Redesigning an antibody Fv against a Leptospira guanylyltransferase

The surface covered by this antibody consisted of helices and their neighbouring loops, with aromatic and aliphatic side chains set among lysines and arginines. It belongs to a probable molybdenum cofactor guanylyltransferase from Leptospira wolffii. Every structure and outcome below is a computed view of the interface, not a laboratory measurement.

Target sequence: MGSRDITRSIAGLILSGGYSSRMGRDKALLPFGKHHTFLSYTYYKLGRLIPSVFVSIRKDQEKTYSGLYPNYRFVSDEENGWEGPLKGILSLHSILKKEGREASVLVMPVDMPYVYSKTLSELILRFQASGKSVFYKTDEGLEPLCGLYDFSLLSSWQEEENRIEFSPKKRLENSTIECLELSTRERARFRNLNFPQDLKTKG

Starting Fv: VH: EVQLQESGPSLVKPSQTLSLTCSVTGDSVTDYPWSWIRKFPGNKLEYMGYIEIDGEIDYHPSLKSRISITRDTSKNQHYLQLSSVTTEDTATYYCANGMGEYWGEGTLVTVSA VL: DIVLTQSPATLSVTPGDSVSLSCRASQSVWNRLHWYQQKSHESPRLLIKYASQSVSGIPSRFSGSGSGTDFTLSINSVETEDFGMYFCQQDTLGSPTFGGGTKLEIK

A model of the two together, with the target as the first chain:
């Protein structure tokens, strides 16, 4: 087999396992227009950029999501020594590594449906050029839940004997990564939607 | 049931701007991404570009300098403009949703002096 | 641009035959390969999405297979209404492209 750029392979991961106790509902299944949910629209956008897209879910979502999206590939949150968003990210890393794939992971949260496809594709292009993890810097610092985690970084985290830091942001701040700036138009769209009134109203 | 209908001129002179309208019924123009596709003589299909539900636009690079895709939510329509046309732009023009589930009937546009 | 090469260019068959149409991509498109049918004087109709995923309202005699660069549309027991053009389309990173088409005609 000829050498392929396996180290530049990218898998997509949508983080949909979050639960808003304030709203008491699953953000991923909120409507986005008439024919999409936040999840299906996010899956559609990321899938145009990345050949393999996975959805990180909680175990209690598995039956419902498999029924609603029988053609999606899911990663359930299983015990792996990680907490929070890193649980899903490192679960996918492990699964792909067992399959012989040295894939970097482009992560996107389900509740940022307005992020431009160009904003996401810039992460991919910069990773292809540098081989380093790529993240956007917002007014609030790095956005760790919408960015690209390179394979080597995830491998080094997976091999840690004592895992005490579970904040992706803090881990990335102590890592060699590439930071990008958002344009004014991109900043306006780089936001989480947390309430129904955050959705655009149909005319 | 979603229905799409293209409208516009069937004959355009070289160097002019081709303008087409896609009228959407049965659903809102903001409920789908919308694409323009053309079919040349000889049965070759070319994807021209699209407008997303969120308003993001993407054009085929070969057309980027002379194409514009827009929508008007109050009229429930989306539009194609192609400037500086030549006889090589003669084709049947279709509008479709981004998943290709719904297509308009197509409209033949001939570019001829 | 990703080039999609369809073969054969023309396929002549008798109703009742089973056929396979090929689409080859110039680089991997993973499973982002879709099939369309276009009959004379009609608009294209989506038959198969994501290489093998069925589409509501499409007869079960249509099926798709493949991944990466090599894809096949199969039609079990061709019916008279199946004659026409068949196109593959990819929509991976970059601009979508179509294959040159295969004409399915009555022999």
């Amino acid at each position: 087999m000829g050498s392929r750029d396996i180290t530049r392979s990218i898998a997509g991961l949508i983080l949909s396992g979050g639960y808003s106790s304030r709203m008491g509902r699953d953000k991923a299944l909120l409507p986005f227009g008439k024919h999409h949910t936040f999840l299906s629209y996010t899956y559609y956008k990321l899938g145009r950029l990345i050949p393999s897209v996975f959805v990180s879910i909680r175990k209690d979502q598995e039956k419902t999501y498999s029924g609603l999206y029988p053609n999606y590939r899911f990663v359930s949150d299983e015990e792996n020594g990680w907490e929070g968003p890193l649980k899903g990210i490192l679960s996918l890393h492990s699964i792909l590594k067992k399959e012989g794939r040295e894939a970097s992971v482009l992560v996107m949260p389900v509740d940022m449906p307005y992020v431009y496809s160009k904003t996401l594709s810039e992460l991919i292009l910069r990773f292809q050029a540098s081989g380093k993890s790529v993240f956007y810097k917002t007014d609030e610092g790095l956005e760790p839940l919408c960015g690209l985690y390179d394979f080597s970084l995830l491998s080094s985290w997976q091999e840690e004997e004592n895992r005490i830091e579970f904040s992706p942001k803090k881990r990335l701040e102590n890592s060699t990564i590439e930071c990008l700036e958002l344009s004014t138009r991109e900043r306006a769209r780089f936001r989480n939607l947390n309430f129904p009134q955050d959705l655009k109203t149909k005319g | 049931e979603v229905q799409l209908q293209e409208s516009g001129p069937s004959l355009v002179k070289p160097s002019q701007t081709l303008s087409l309208t896609c009228s959407v019924t049965g659903d809102s123009v903001t409920d789908y991404p919308w694409s323009w596709i053309r079919k040349f003589p000889g049965n070759k299909l070319e994807y021209m570009g699209y407008i997303e539900i969120d308003g993001e636009i993407d054009y085929h690079p070969s057309l980027k300098s002379r194409i514009s895709i827009t929508r008007d939510t109050s009229k429930n329509q989306h539009y194609l403009q192609l400037s500086s046309v030549t006889t090589e732009d003669t084709a049947t023009y279709y509008c479709a949703n981004g998943m290709g589930e719904y297509w308009g009937e197509g409209t033949l546009v001939t570019v001829s002096a | 641009d990703i080039v999609l090469t369809q073969s054969p260019a023309t396929l002549s068959v008798t109703p009742g035959d089973s056929v396979s149409l090929s689409c080859r991509a110039s680089q991997s498109v993973w499973n982002r390969l879709h099939w369309y049918q276009q009959k004379s004087h009609e608009s294209p109709r989506l038959l198969i999405k994501y290489a093998s995923q069925s589409v509501s309202g499409i007869p079960s005699r249509f099926s798709g297979s493949g991944s990466g660069t090599d894809f096949t549309l199969s039609i079990n027991s061709v019916e008279t209404e199946d004659f026409g053009m068949y196109f593959c389309q990819q929509d991976t990173l970059g601009s979508p492209t179509f294959g040159g088409g295969t004409k399915l005609e009555i022999k």

Numbering is sequential along each chain and follows no antibody convention. Binder residues carry the prefix VH or VL, and unprefixed residues belong to the target. A script chose the mutations, and each candidate was built from and compared with the current lead, initially the starting Fv.

1. VL Leu93 to Phe gave a candidate predicted to bind more loosely than the current lead. The leucine, in CDR-L3, had only grazed Leu49 and Ile124. A larger hydrophobic group might have reached further, but the complex could not be modelled with confidence, leaving the cause unclear.

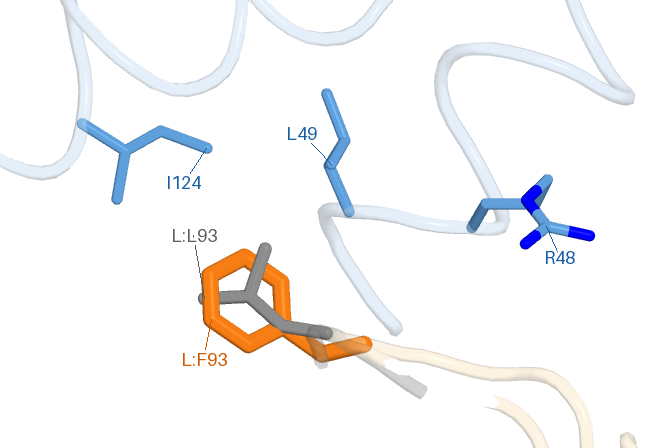
VL Leu93 to Phe beside Arg48, Leu49 and Ile124, with the old side chain gray, the new one orange and target residues blue. Only one of the repeated predictions is pictured each time, with dashes for its possible hydrogen bonds; some don't hold up in repeat predictions, and the text doesn't count them.

2. With VL Arg32 to Tyr, predicted binding dropped. This CDR-L1 arginine had hydrogen-bonded to the Gly47 backbone and rested against Arg48. The candidate had no reliable placement, but a rigid ring may be unable to reach the backbone as a long, flexible donor can.

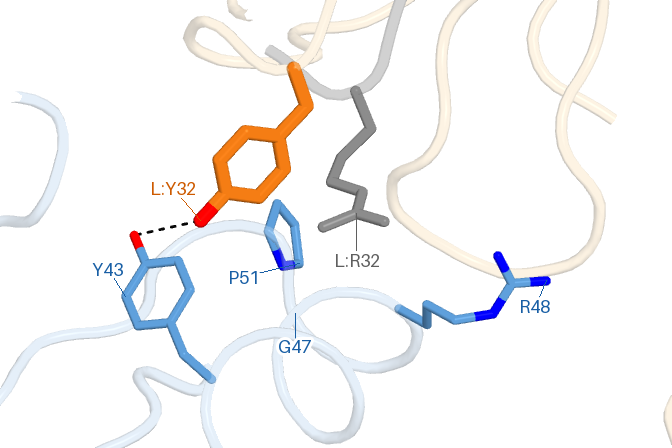
VL Arg32 to Tyr, with Gly47, Arg48 and Pro51.

3. VH Glu56 to Ile made what was expected to be a poorer binder. The CDR-H2 glutamate had lain against Tyr116 and Ser117 and hydrogen-bonded to the backbone of Ser117 and Lys118. The new binding geometry was uncertain, although an isoleucine side chain cannot accept such bonds.

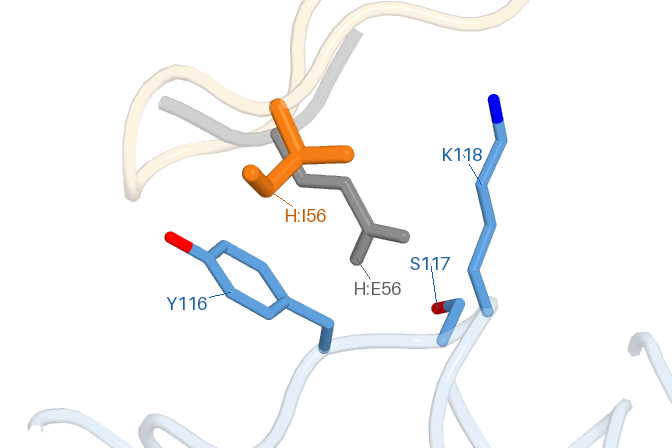
VH Glu56 to Ile, with Tyr116, Ser117 and Lys118.

4. VL Thr92 to Phe was predicted to strengthen binding, and the candidate became the current lead. In CDR-L3, the threonine had brushed Arg48, whereas the ring brushed Leu49. A leucine is a suitable neighbour for phenylalanine, but so faint a contact did not explain the gain.

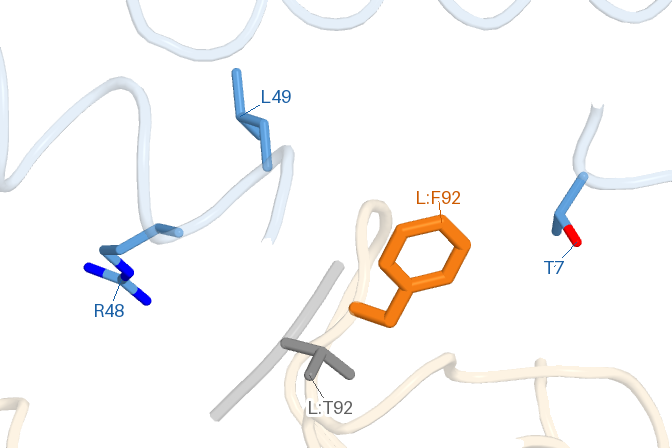
VL Thr92 to Phe, with Thr7, Arg48 and Leu49.

5. The VL Leu93 to Phe variant, now made alongside VL Phe92, gained greatly in predicted affinity and was carried forward. In the current lead the leucine had reached Ser121 and Ile124. The ring kept both, added Leu49 and Leu125, and its backbone hydrogen-bonded to that of Arg48. Elsewhere VH Tyr50 gained a hydrogen bond to Arg48, while salt bridges to Lys118 and Arg189 were lost. Better filling of a hydrophobic patch probably contributed. Since the same mutation had fared worse in candidate 1, its benefit apparently depended on VL Phe92.

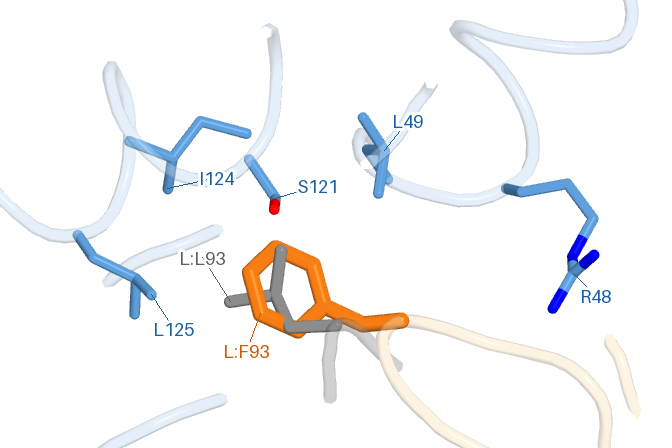
VL Leu93 to Phe, with Arg48, Leu49, Ser121, Ile124 and Leu125.

6. VH Glu56 to Asp, VL Trp30 to Phe and VL Arg32 to Asn together gave a far looser predicted binder. The original residues had hydrogen-bonded, respectively, to the backbone of Ser117 and Lys118, to Thr7, and to the Gly47 backbone. Three smaller side chains may have fallen short of these partners, but no dependable complex emerged and no single mutation could be blamed.

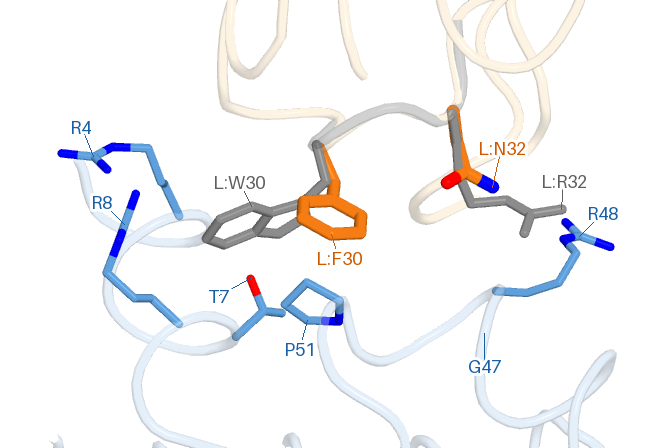
VL Trp30 to Phe and VL Arg32 to Asn, overlaid on the earlier design's pose, with Thr7, Arg8, Gly47, Arg48 and Pro51.

7. Given VL Trp30 to Phe, VL Phe92 to Val and VL Phe93 to Leu, computed binding fell steeply. VL Phe30 still met Thr7 and Pro51 but lacked the tryptophan's hydrogen bond. The two CDR-L3 rings had covered Arg48 through Pro51, as well as Ser121, Ile124 and Leu125, whereas their replacements made only glancing contacts. Lost packing was a plausible cause, though the three effects were not separated.

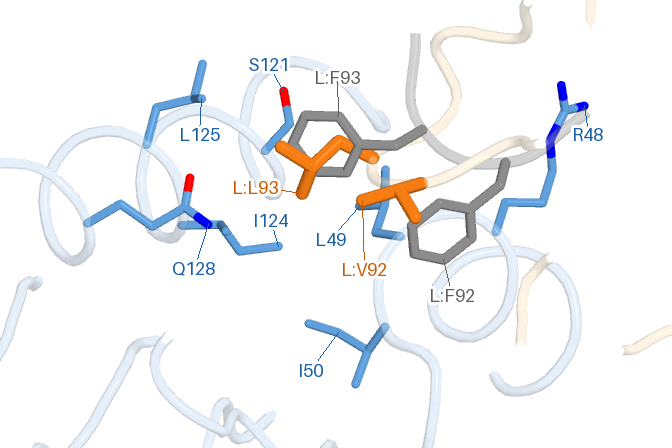
VL Phe92 to Val and VL Phe93 to Leu, with Arg48, Leu49, Ile50, Ile124 and Leu125.

8. VH Pro33 to Arg, VH Ile53 to Leu and VL Trp30 to Ser made a binder expected to be better, and all three were kept. Where the proline had scarcely reached Tyr44, the arginine hydrogen-bonded to it, despite lying near the like charge of Arg48. The leucine preserved packing against Phe32 and Tyr41, and the serine retained Pro51 while giving up Thr7 and Arg8. Elsewhere VH Asp58 regained its salt bridge to Lys118, and VL Arg32 lost its bond to Gly47. The credit belonged to the set as a whole.

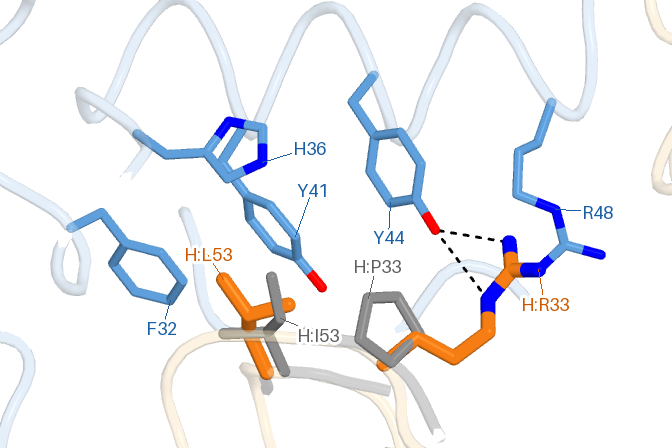
VH Pro33 to Arg and VH Ile53 to Leu, with Phe32, Tyr41, Tyr44 and Arg48.

9. VH Tyr32 to Gly was predicted to leave binding about unchanged, and the current lead stood. This CDR-H1 tyrosine had packed and hydrogen-bonded with His35, whereas glycine made no lasting contact. The salt bridge from VH Asp27 to Lys34 also disappeared, suggesting that these loop contacts contributed little.

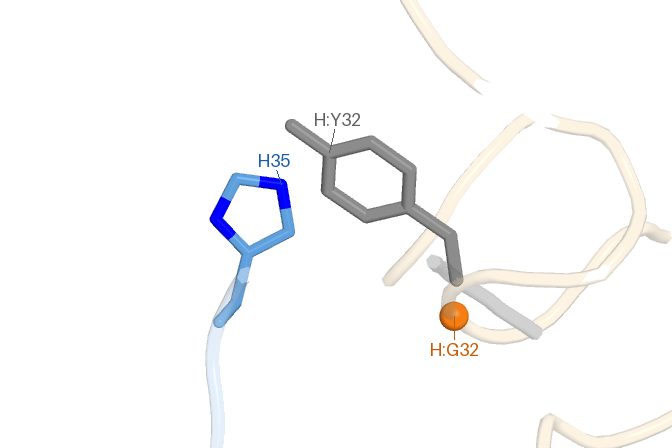
VH Tyr32 to Gly, with His35.

10. The VH Glu52 to Thr variant lost much of its predicted affinity. The CDR-H2 glutamate had lain against Tyr44 and hydrogen-bonded to it, but threonine merely skimmed Tyr41. The antibody shifted, losing bonds to Lys34 and His35. A short, neutral side chain seemingly could not hold the position as a carboxylate did.

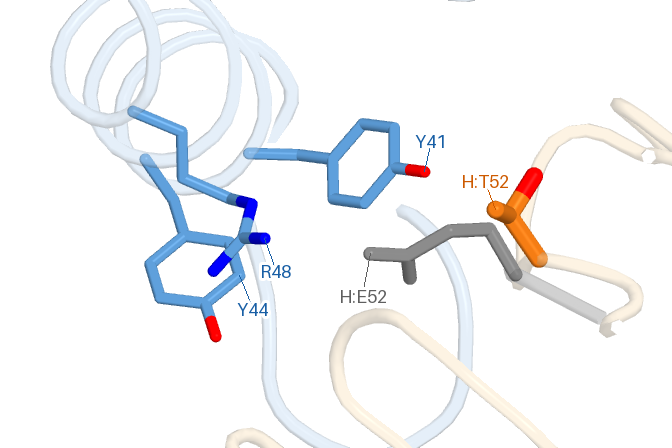
VH Glu52 to Thr, with Tyr41, Tyr44 and Arg48.

11. VL Phe92 to Tyr gave a candidate modelled to bind about as tightly as the current lead, and was not adopted. The ring kept Arg48, Leu49 and Ile50, trading contact with Pro51 for a hydrogen bond to the Leu49 backbone. The shared aromatic ring appeared to matter more than the hydroxyl.

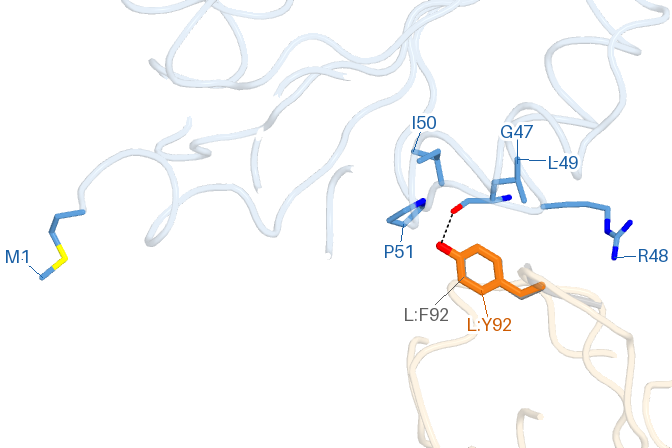
VL Phe92 to Tyr, with Arg48, Leu49, Ile50 and Pro51.

12. With VL Ser95 to Thr, predicted binding stayed level, and serine was retained. Neither residue made a persistent target contact from this CDR-L3 position. The salt bridge from VH Asp58 to Lys118 was lost without evident cost.

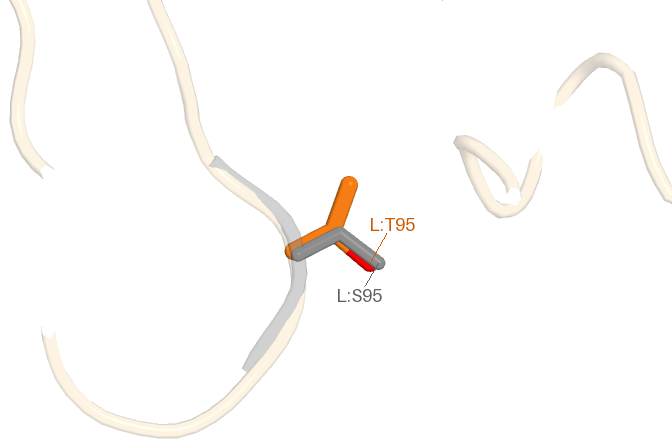
VL Ser95 to Thr, with no target residue near enough to be drawn.

13. VH Tyr32 to Phe made a binder expected to be on par with the current lead, which was kept. The ring still leaned on His35 but, lacking a hydroxyl, no longer hydrogen-bonded to it. A new bond from VH Asp31 to the His35 backbone may have compensated.

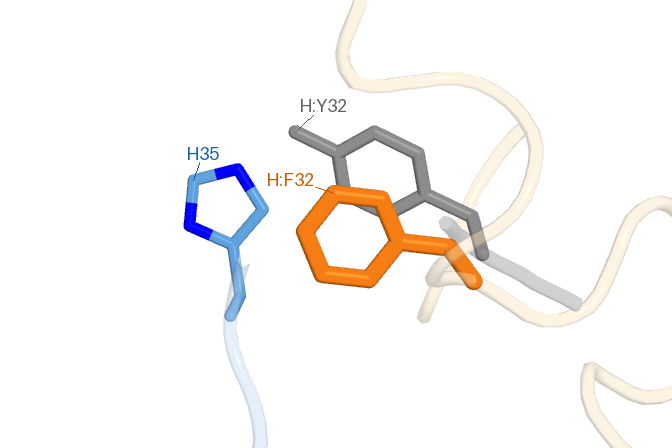
VH Tyr32 to Phe, with His35.

14. VL Ser30 to Thr was predicted to make little difference to binding and was not carried forward. Both small CDR-L1 residues rested against Pro51, so the extra methyl group found no new partner, while VL Phe92 lost its own contact with that proline.

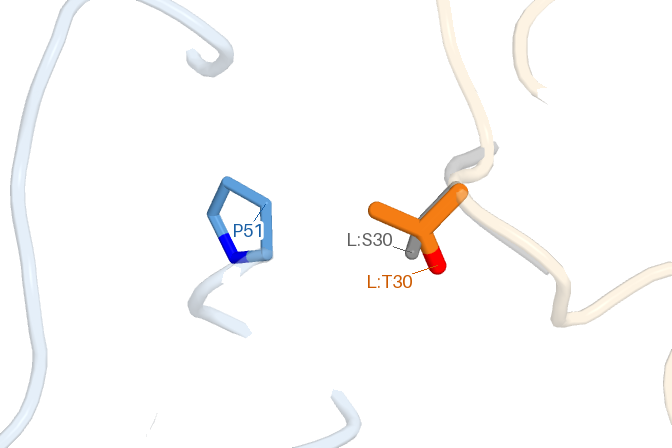
VL Ser30 to Thr, with Pro51.

15. The VH Glu56 to His variant suffered a large loss of predicted affinity. Histidine lay against Tyr116 and Lys118 but made none of the glutamate's hydrogen bonds, and VH Ile57 and VH Asp58 lost their bonds to Lys118. As with isoleucine, the likely problem was the absence of a carboxylate, which suits backbone NH groups at the start of a helix.

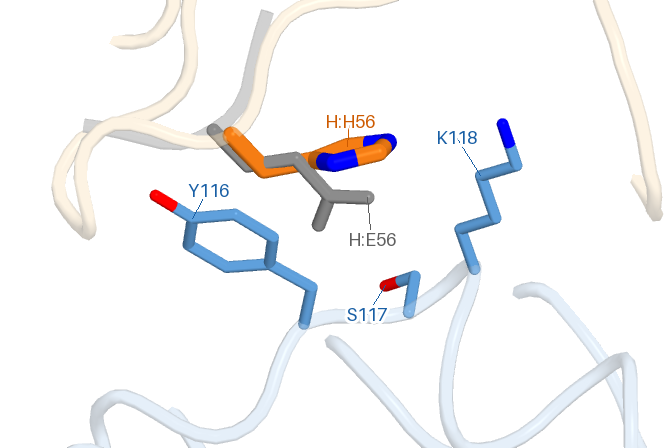
VH Glu56 to His, with Tyr116, Ser117 and Lys118.

16. VH Glu52 to Asp gave a predicted binder about as tight as the current lead, which remained in place. Aspartate preserved the packing and hydrogen bond with Tyr44 and added a bond to Tyr41. Set beside the threonine result, this suggested that the carboxylate mattered more than side-chain length.

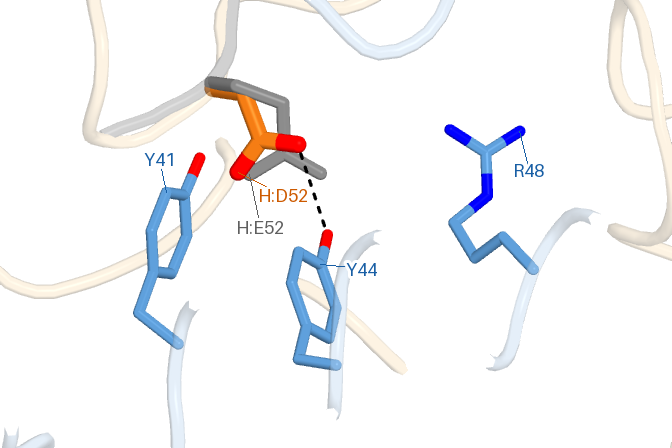
VH Glu52 to Asp, with Tyr41, Tyr44 and Arg48.

17. The VH Tyr32 to Arg variant roughly kept its predicted affinity and was not adopted. Arginine touched His35 without the tyrosine's hydrogen bond, and VH Asp27 lost its salt bridge to Lys34. The position thus seemed indifferent to large changes in size and charge.

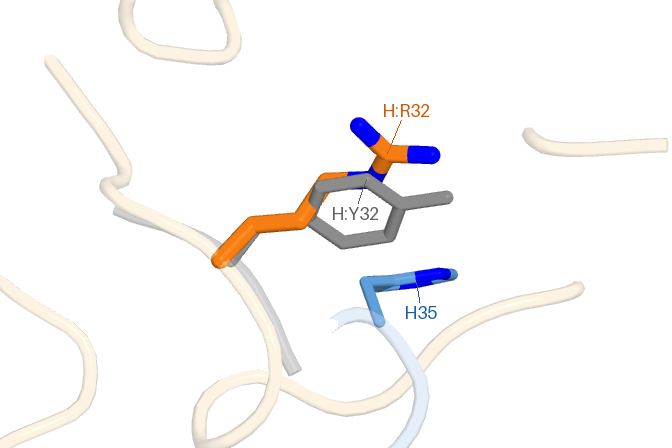
VH Tyr32 to Arg, with His35.

The best design was candidate 8, which carried VH Pro33 to Arg, VH Ile53 to Leu, VL Trp30 to Ser, VL Thr92 to Phe and VL Leu93 to Phe. Its interface was modelled with confidence, and it was predicted to bind far better than the starting Fv.

Final Fv: VH: EVQLQESGPSLVKPSQTLSLTCSVTGDSVTDYRWSWIRKFPGNKLEYMGYIELDGEIDYHPSLKSRISITRDTSKNQHYLQLSSVTTEDTATYYCANGMGEYWGEGTLVTVSA VL: DIVLTQSPATLSVTPGDSVSLSCRASQSVSNRLHWYQQKSHESPRLLIKYASQSVSGIPSRFSGSGSGTDFTLSINSVETEDFGMYFCQQDFFGSPTFGGGTKLEIK

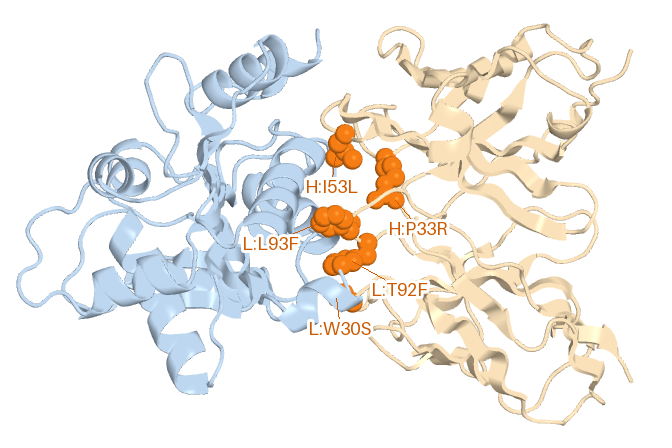
The whole final complex, with the target pale blue, the binder pale orange and the side chains that differ from the start as orange spheres.

The predictions favored an interface carried by aromatic packing from CDR-L3 and acidic side chains from CDR-H2. In VL, they favored Phe or Tyr at position 92, against Arg48 to Ile50, together with Phe at position 93, among Leu49, Ile124 and Leu125. In VH, they favored Glu or Asp at position 52, facing Tyr44, and Glu at position 56, meeting the backbone of Ser117 and Lys118. VH Arg33, VH Leu53 and VL Ser30 were favored as a group, while VH position 32 tolerated varied residues and VL positions 30 and 95 accepted Ser or Thr. The predictions argued against removing either VH carboxylate, replacing VL Arg32 with Tyr, or introducing VL Phe93 without its aromatic neighbour.